Mutants of an antibody Fv designed against a DNA methyltransferase domain

The target is the DNA binding domain of 6-O-methylguanine DNA methyltransferase from Planctomycetota.

Target sequence: MLTEFQLKMENAVLGLRPGEVVSFGDIAAAAGRPAAARAAGRMLSQSMDTLPWWRVVYSDGQLPPCNPSVQAERLAEEGVQLAAFRVVRSPLGRFKK

Starting Fv, with heavy (HC) and light (LC) chains each numbered sequentially: VH: QVQLQESGPGLVKPSETLSLTCTVSGFSVSDSFLHWVRQAPGKGLEWLGVIYVGMKPDYNTPFTSRLTISVDTSKNQFSLKLSSVTAADTAVYYCARHGKEGLAHWGQGTLVTVSS VL: EIVLTQSPDFQSVTPKEKVTITCRASQSVSDALHWYQQKPDQSPKLLIKHATTLLSGIPSRFSGSGSGTDFTLTINSLEAEDAATYYCQQSQSSPRTFGQGTKLEIK

Here is the predicted structure of the unmutated complex.
């Protein structure tokens, strides 16, 4: 059973488009609790099979340590620019410029 | 045109190091994810690993102690070294590129036989 | 490691018939499931990426469906040139893995 907050976070992630990269904090903020970045991380780790999880990274662009080559490859396919497992620039979202 | 071509010795002695080079054209090795995949005769495909320049290579678990994938940007090549080979390493080895079209560009493959 | 199990291992089929090949993942791979065709002495050819997206130049008789753990490759009206071995491959987690293959022969 999902809380209203958890459902809002899932919907925020589902709304991400190809090439749109945001942080865990951005997802929590979109769901009404900007200080709850860890909760966004837990939700994604439990929902990697149903959500576009690769579009969510740390606020400085660093990829989480779980499967970073997989995440990086999927992001690059969407036009995201990376260096050393960190998002440098993306077409949309937090890293647009 | 995007092209990849494997090269290297077709025969390697047991316990020695298998060494292959993939020469590419139509793209730079520095702008793509570069994979090695092998296929034992009459068997299925086995993923070996992937490299992207500036990132740590990601190797399939059984190979982490024996496999090295590296890139030579000045020659536009990437390579595979597999140490301590046995007959079980006899296979066709493919290099492949993951770009916007996915893992869609493959070399023709090269057979490496491990035999005395 | 995610194991992909294809069914059937082998199928002998008549031209013009509809063919389905299934791929079952040991855990969810979301839509990160891809289909390849391999003819004898040739390298694998990517047909479908991300479960449903047909690559440019691949005939429209090929289609893919599924999400999560159960995936299907369909050849809607088989042609003689479709005799080959077909592989599914997942890229949801490392290591990337392939199914064991499904060989199609023309009857």
């Amino acid at each position: 059973m999902l809380t209203e907050f958890q459902l809002k976070m899932e919907n925020a992630v589902l709304g991400l488009r190809p090439g749109e990269v945001v942080s865990f904090g951005d997802i929590a903020a979109a769901a009404g609790r900007p200080a709850a970045a860890r909760a966004a991380g837990r939700m994604l780790s439990q929902s990697m099979d149903t959500l576009p999880w690769w579009r969510v990274v740390y606020s400085d662009g660093q990829l989480p340590p779980c499967n970073p080559s997989v995440q990086a490859e999927r992001l690059a396919e969407e036009g995201v620019q990376l260096a050393a497992f960190r998002v440098v620039r993306s077409p949309l979202g937090r890293f647009k410029k | 045109q995007v092209q990849l071509q494997e090269s290297g010795p077709g025969l390697v002695k047991p316990s020695e190091t298998l060494s292959l080079t993939c020469t590419v054209s139509g793209f730079s090795v520095s702008d793509s994810f570069l994979h090695w995949v092998r296929q034992a005769p009459g068997k299925g495909l086995e993923w070996l690993g992937v490299i992207y320049v500036g990132m740590k290579p990601d190797y399939n678990t059984p190979f982490t102690s024996r496999l090295t994938i590296s890139v030579d940007t000045s020659k536009n090549q990437f390579s595979l070294k597999l140490s301590s080979v046995t007959a079980a390493d006899t296979a066709v080895y493919y290099c492949a590129r993951h770009g916007k079209e996915g893992l869609a560009h493959w070399g023709q493959g090269t057979l490496v036989t491990v035999s005395s | 490691e995610i194991v992909l199990t294809q069914s059937p291992d082998f199928q002998s089929v008549t031209p013009k018939e509809k063919v389905t090949i299934t791929c079952r993942a040991s855990q969810s791979v979301s839509d990160a499931l891809h289909w390849y065709q391999q003819k004898p002495d040739q390298s694998p050819k990517l047909l479908i990426k991300h479960a449903t997206t047909l690559l440019s130049g691949i005939p429209s008789r090929f289609s893919g469906s599924g999400s999560g753990t159960d995936f299907t490759l369909t050849i809607n009206s088989l042609e003689a040139e479709d005799a080959a071995t077909y592989y599914c491959q997942q890229s949801q987690s490392s290591p990337r893995t392939f199914g064991q293959g499904t060989k199609l022969e023309i009857k």

All structures and binding outcomes here are computed predictions, not measurements.

The first mutant carries HC M55V and LC S28D. In its parent, the starting Fv, HC Met55 in CDR-H2 rests on target Phe85, and LC Ser28 in CDR-L1 on target Asp49. Predicted binding is about equal to the parent's, and the parent is kept. The valine adds contact with target Ala84, while the aspartate puts a like charge beside target Asp49, and hydrogen bonds to target Ser69 are lost. Gains and losses may cancel.

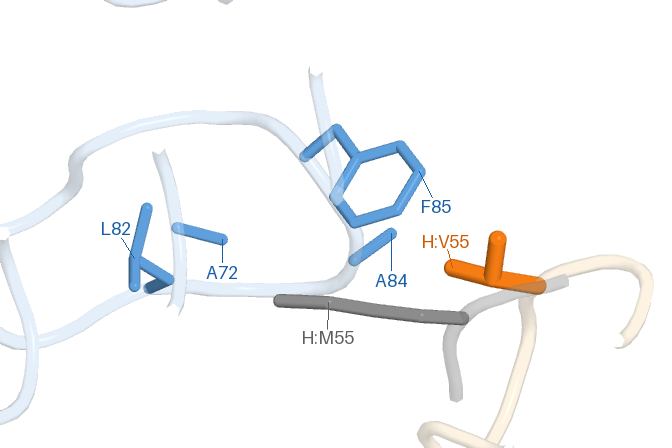
HC M55V near target Ala84 and Phe85, with the old side chain gray, the new one orange and target residues blue. Only one of the repeated predictions is pictured each time, with dashes for its possible hydrogen bonds; the discussion ignores those that don't recur across predictions.

The next mutant pairs HC H98F with LC S28R. HC His98 in CDR-H3 hydrogen-bonds to Glu73 and Glu77 on a target helix, and LC Ser28 contacts target Asp49. Predicted binding goes up, and this mutant becomes the parent. The phenylalanine lies against both glutamates without hydrogen bonds, and the arginine forms a salt bridge with target Asp49. Charge pairing and aromatic packing could each contribute.

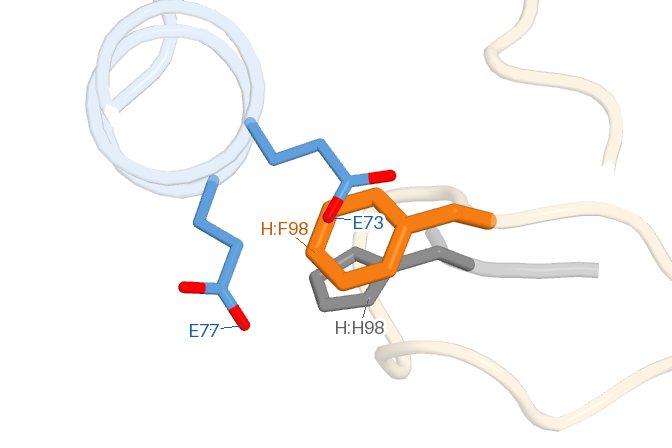
HC H98F beside target Glu73 and Glu77.

HC G102Q and LC R96S alter both CDR3 loops. HC Gly102 grazes target Glu77, while LC Arg96 hydrogen-bonds to the side chain and backbone of target Ser69 and forms a salt bridge with target Glu73. The mutant is predicted to underperform the parent by a wide margin and is dropped. Neither new residue holds a steady contact. Serine is probably too short to replace arginine, and it has no charge to offer the glutamate.

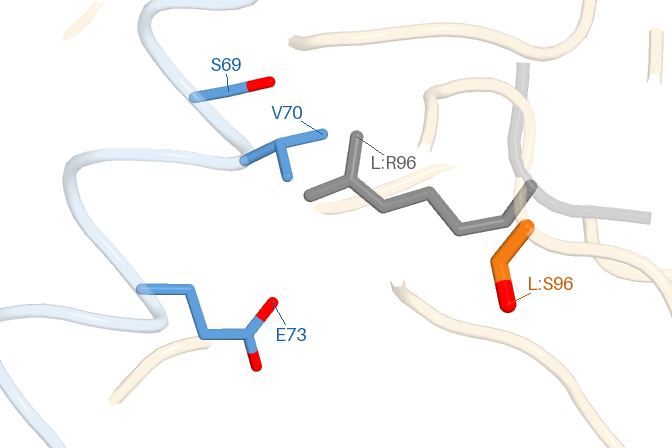
LC R96S with target Ser69, Val70 and Glu73.

HC K56Y replaces a CDR-H2 lysine that brushes target Phe85, and LC S30K a CDR-L1 serine lying against target Asp49. With both introduced, binding is expected to stay about the same, so the parent stands. The tyrosine remains peripheral, while the new lysine extends across target Asp49, Thr50, Leu51 and Trp54. It forms no salt bridge, which may be why the wider contact brings no evident benefit.

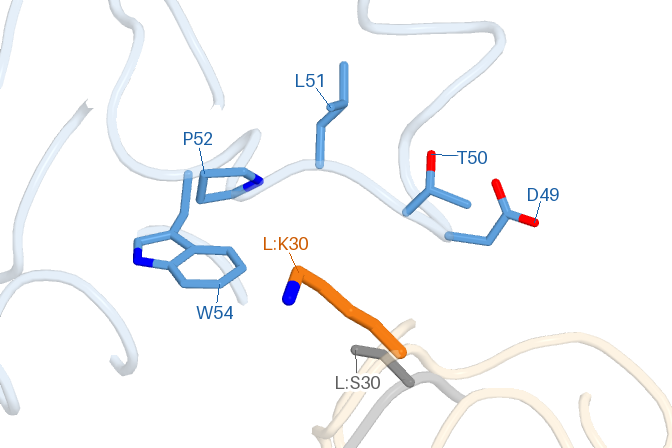
LC S30K with target Asp49, Thr50, Leu51 and Trp54.

HC M55F and HC F98Y change the methionine on target Phe85 and the ring on target Glu73 and Glu77. Together they impair predicted binding and are not kept. HC Phe55 spreads over target Ala72 and Ala83 through Phe85, and the tyrosine hydrogen-bonds to target Glu77. However, HC Tyr52 and LC Arg96 lose their bonds to the backbone of target Leu82 and Ser69, respectively, suggesting that the added bulk displaces neighbors.

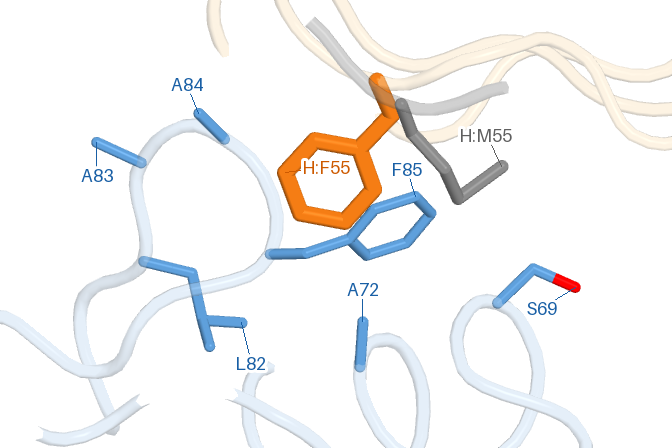
HC M55F with target Ala72, Ala83, Ala84 and Phe85.

LC S30G removes the side chain resting on target Asp49, and LC S91D replaces a CDR-L3 serine that skims target Val70. Following these mutations, the modelled complex is more stable, and the mutant becomes the parent. The glycine hardly reaches target Asp49, and the aspartate sits near the like charge of target Glu73. These contacts do not explain the gain.

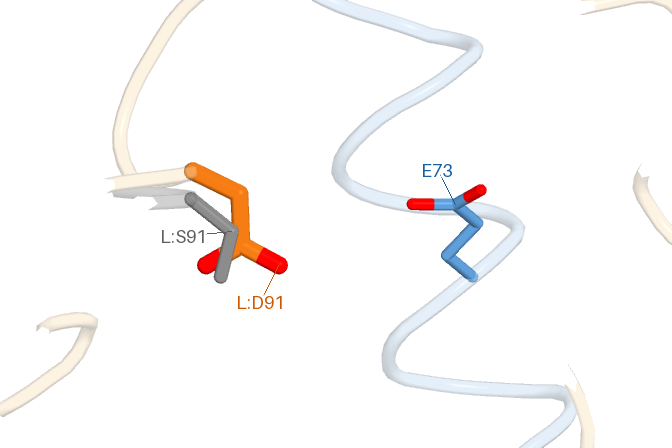
LC S91D beside target Glu73.

HC M55F is next combined with LC A32L in CDR-L1. The methionine contacts target Phe85, and the alanine only just reaches target Arg74. Predicted binding is far worse than that of the parent, which is retained. The phenylalanine covers target Ala84 and Phe85, and the leucine presses against target Arg74. Crowding is possible, but the contacts show no clear cause for so large a loss.

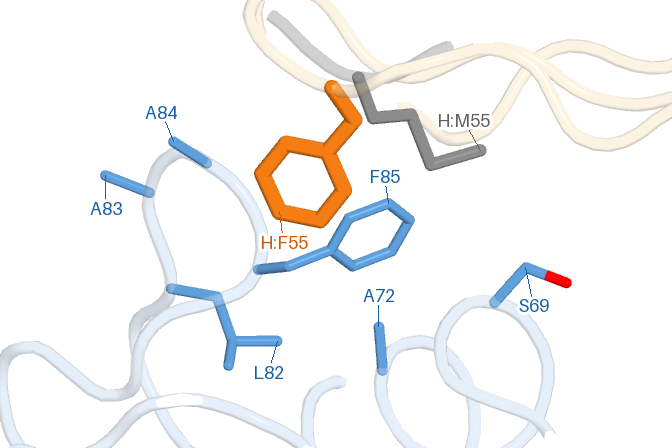
HC M55F with target Leu82, Ala84 and Phe85.

HC M55S and HC G102H replace the same methionine on target Phe85 and the glycine at the edge of target Glu77. Computed binding goes up, and both mutations pass into the new parent. The serine keeps contact with target Phe85 and hydrogen-bonds to its backbone, HC Tyr52 settles onto target Ala84 and Phe85, and the histidine makes little contact. A small polar residue may leave the tyrosine room to pack, although the histidine could also contribute.

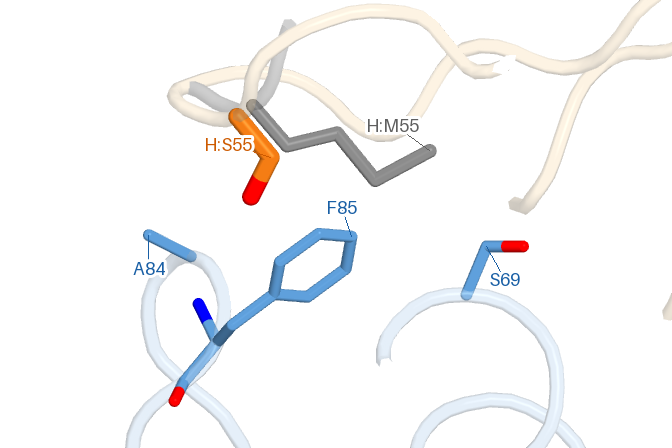
HC M55S with target Ser69, Ala84 and Phe85.

HC S55E and LC R96K exchange the serine bonded to target Phe85 and the arginine spanning target Ser69 and Glu73. The mutant is predicted to underperform the parent and is set aside. The glutamate bonds to the backbone of target Ala84 and Phe85, but HC Tyr52 leaves target Ala84. The lysine keeps the salt bridge and loses target Ser69, probably because its single amine cannot span both partners as a guanidinium group does.

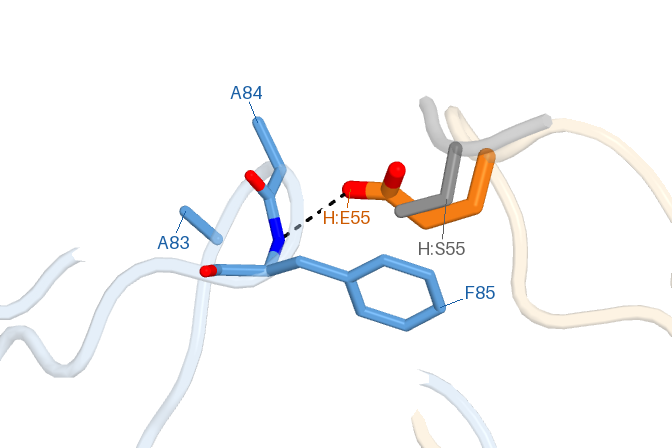
HC S55E with target Ala83, Ala84 and Phe85.

HC S55M and HC F98L alter the serine on the target Phe85 backbone and the ring against target Glu73 and Glu77. With both introduced, binding is expected to weaken, and the parent stays. The methionine touches target Ala72, Ala84 and Phe85 without the hydrogen bond, and HC Tyr52 loses its bond to target Leu82 and its packing on target Ala84 and Phe85. The leucine reaches only target Glu73. Either change could account for the decline.

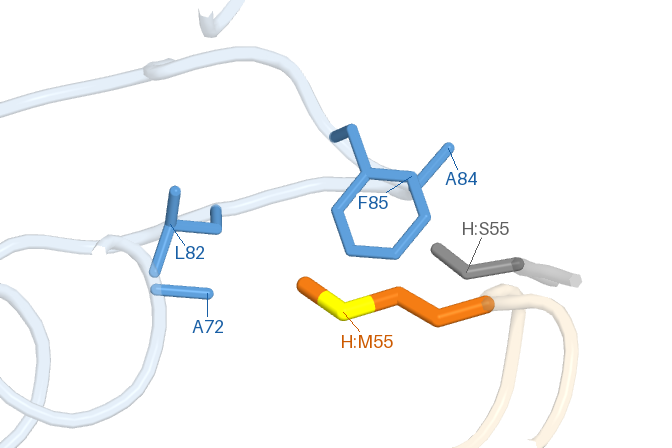
HC S55M with target Ala72, Leu82, Ala84 and Phe85.

LC S93L and LC R96A both lie in CDR-L3, where the serine lightly touches target Asn67 and Val70 and the arginine holds target Ser69 and Glu73. The pair severely impairs predicted binding and is discarded. The leucine makes only glancing contacts and the alanine no lasting ones, while hydrogen bonds from HC Ser55 and LC Ser94 also disappear. Loss of the arginine's polar network is the likeliest cause.

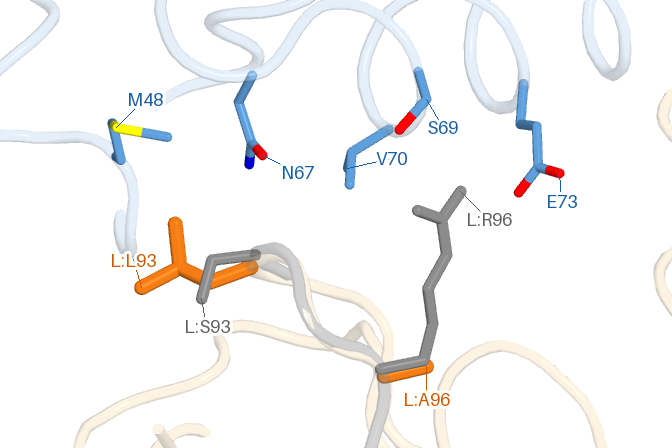
LC S93L and LC R96A with target Met48, Asn67, Ser69, Val70 and Glu73.

LC S94H and LC R96H change a CDR-L3 serine whose backbone bonds to target Asn67 and the arginine on target Ser69 and Glu73. The resulting complex is computed to be much less stable, and the parent is unchanged. HC Ser55 loses its hydrogen bond. LC His94 bonds to target Ser69 and contacts target Val70, but LC His96 scarcely reaches target Glu73. Shorter and mostly neutral, histidine probably cannot replace the salt bridge.

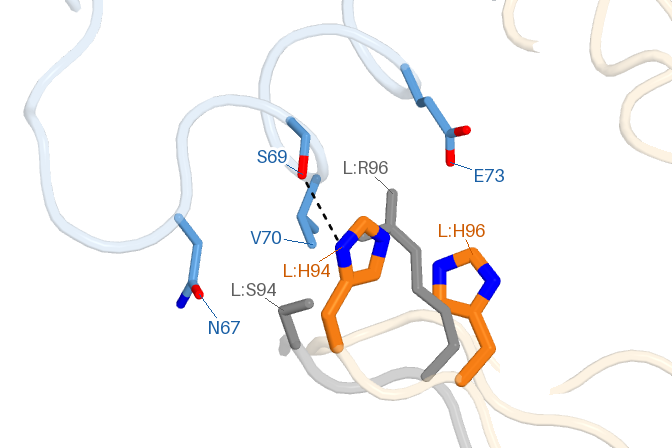
LC S94H and LC R96H with target Asn67, Ser69, Val70 and Glu73.

HC F98N and LC R96I replace the ring on target Glu73 and Glu77 and the arginine on target Ser69 and Glu73. Predicted binding is far worse than the parent's, and neither mutation is kept. The asparagine hydrogen-bonds to both glutamates, but the isoleucine finds no steady partner, and LC Lys49 in the framework loses its salt bridge to target Glu77. Neutral hydrogen bonds apparently do not make up for the lost charge pairs.

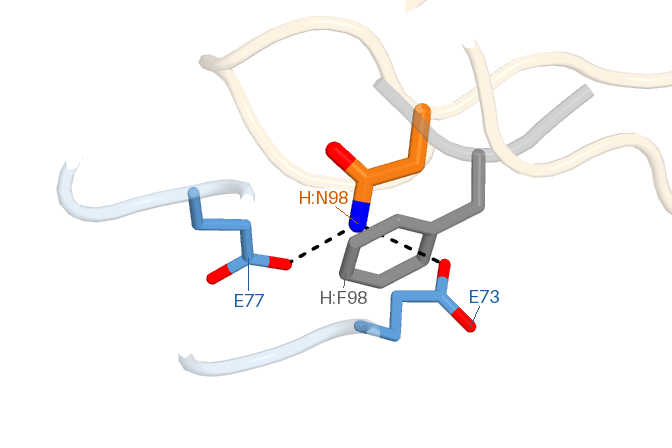
HC F98N beside target Glu73 and Glu77.

HC S55M is then paired with LC G30Y, replacing the serine bonded to target Phe85 and the glycine bordering target Asp49. Predicted binding goes down, so the parent remains. The tyrosine covers target Asp49 through Pro52 and Trp54. The methionine lies on target Ala84 and Phe85 with no hydrogen bond, and HC Tyr52 again loses both residues. That recurring loss suggests a cost from methionine, though the new tyrosine may share the blame.

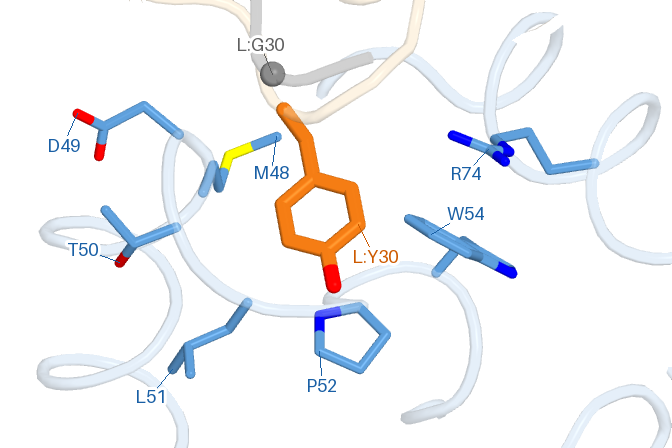
LC G30Y with target Asp49, Thr50, Leu51, Pro52 and Trp54.

HC F98H and LC R96K substitute the phenylalanine against target Glu73 and Glu77 and the arginine linking target Ser69 and Glu73. The mutant is predicted to underperform the parent and is not adopted. The histidine hydrogen-bonds to both glutamates, while the lysine again keeps only the salt bridge. The retained charge may explain why both lysine mutants suffer less than those with other replacements of LC Arg96.

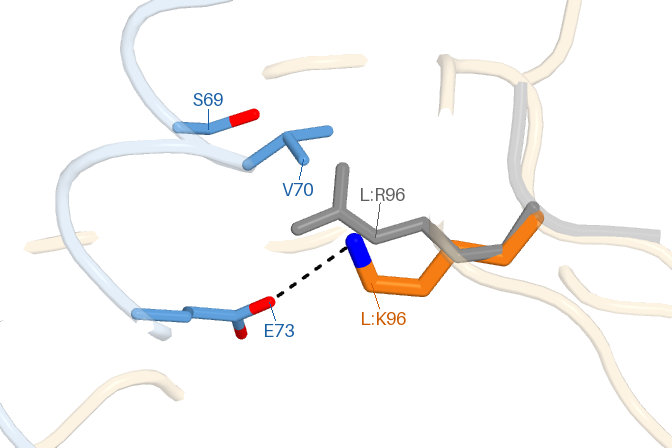
LC R96K with target Ser69, Val70 and Glu73.

The best design overall carries HC M55S, H98F and G102H with LC S28R, S30G and S91D. It is predicted to bind far better than the starting Fv, and its interface is modelled with confidence.

Final sequence: VH: QVQLQESGPGLVKPSETLSLTCTVSGFSVSDSFLHWVRQAPGKGLEWLGVIYVGSKPDYNTPFTSRLTISVDTSKNQFSLKLSSVTAADTAVYYCARFGKEHLAHWGQGTLVTVSS VL: EIVLTQSPDFQSVTPKEKVTITCRASQRVGDALHWYQQKPDQSPKLLIKHATTLLSGIPSRFSGSGSGTDFTLTINSLEAEDAATYYCQQDQSSPRTFGQGTKLEIK

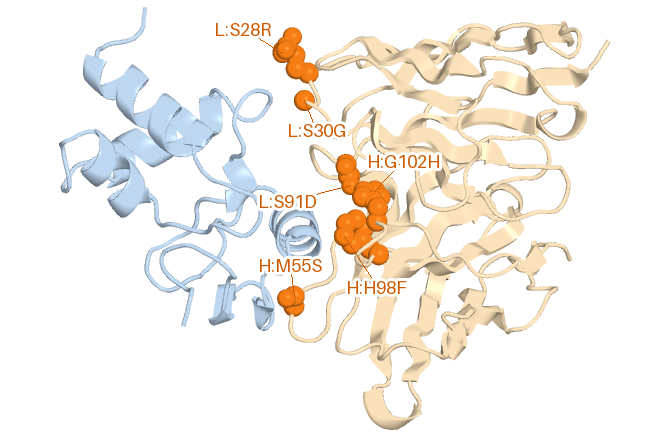
The final complex, with the target pale blue, the binder pale orange and side chains that differ from the start as orange spheres.

The predictions favor a binder that meets this target's acidic residues with well-placed positive charge. The clearest preference is for LC Arg96, which engages target Ser69 and Glu73 together. LC Arg28 pairs with target Asp49 and LC Lys49 with target Glu77, while LC Asp31 meets target Arg74. HC Phe33 and Phe98 supply aromatic packing on the target helix, supported by hydrogen bonds from HC His35, HC Asp58 and LC His50. Along target Leu82 to Phe85, the favored arrangement is a small hydrogen-bonding residue, HC Ser55, beside a well-packed HC Tyr52. LC Gly30, LC Asp91 and HC His102 accompany gains without a clear role in the contacts, and because all mutations come in pairs, individual preferences remain inferences.

The predictions disfavor replacing LC Arg96, even with lysine, and placing large side chains at HC position 55. No mutant improves on the parent when it swaps out HC Phe98 or adds bulk at LC position 30 or 32, so more contact alone is a poor guide to predicted binding.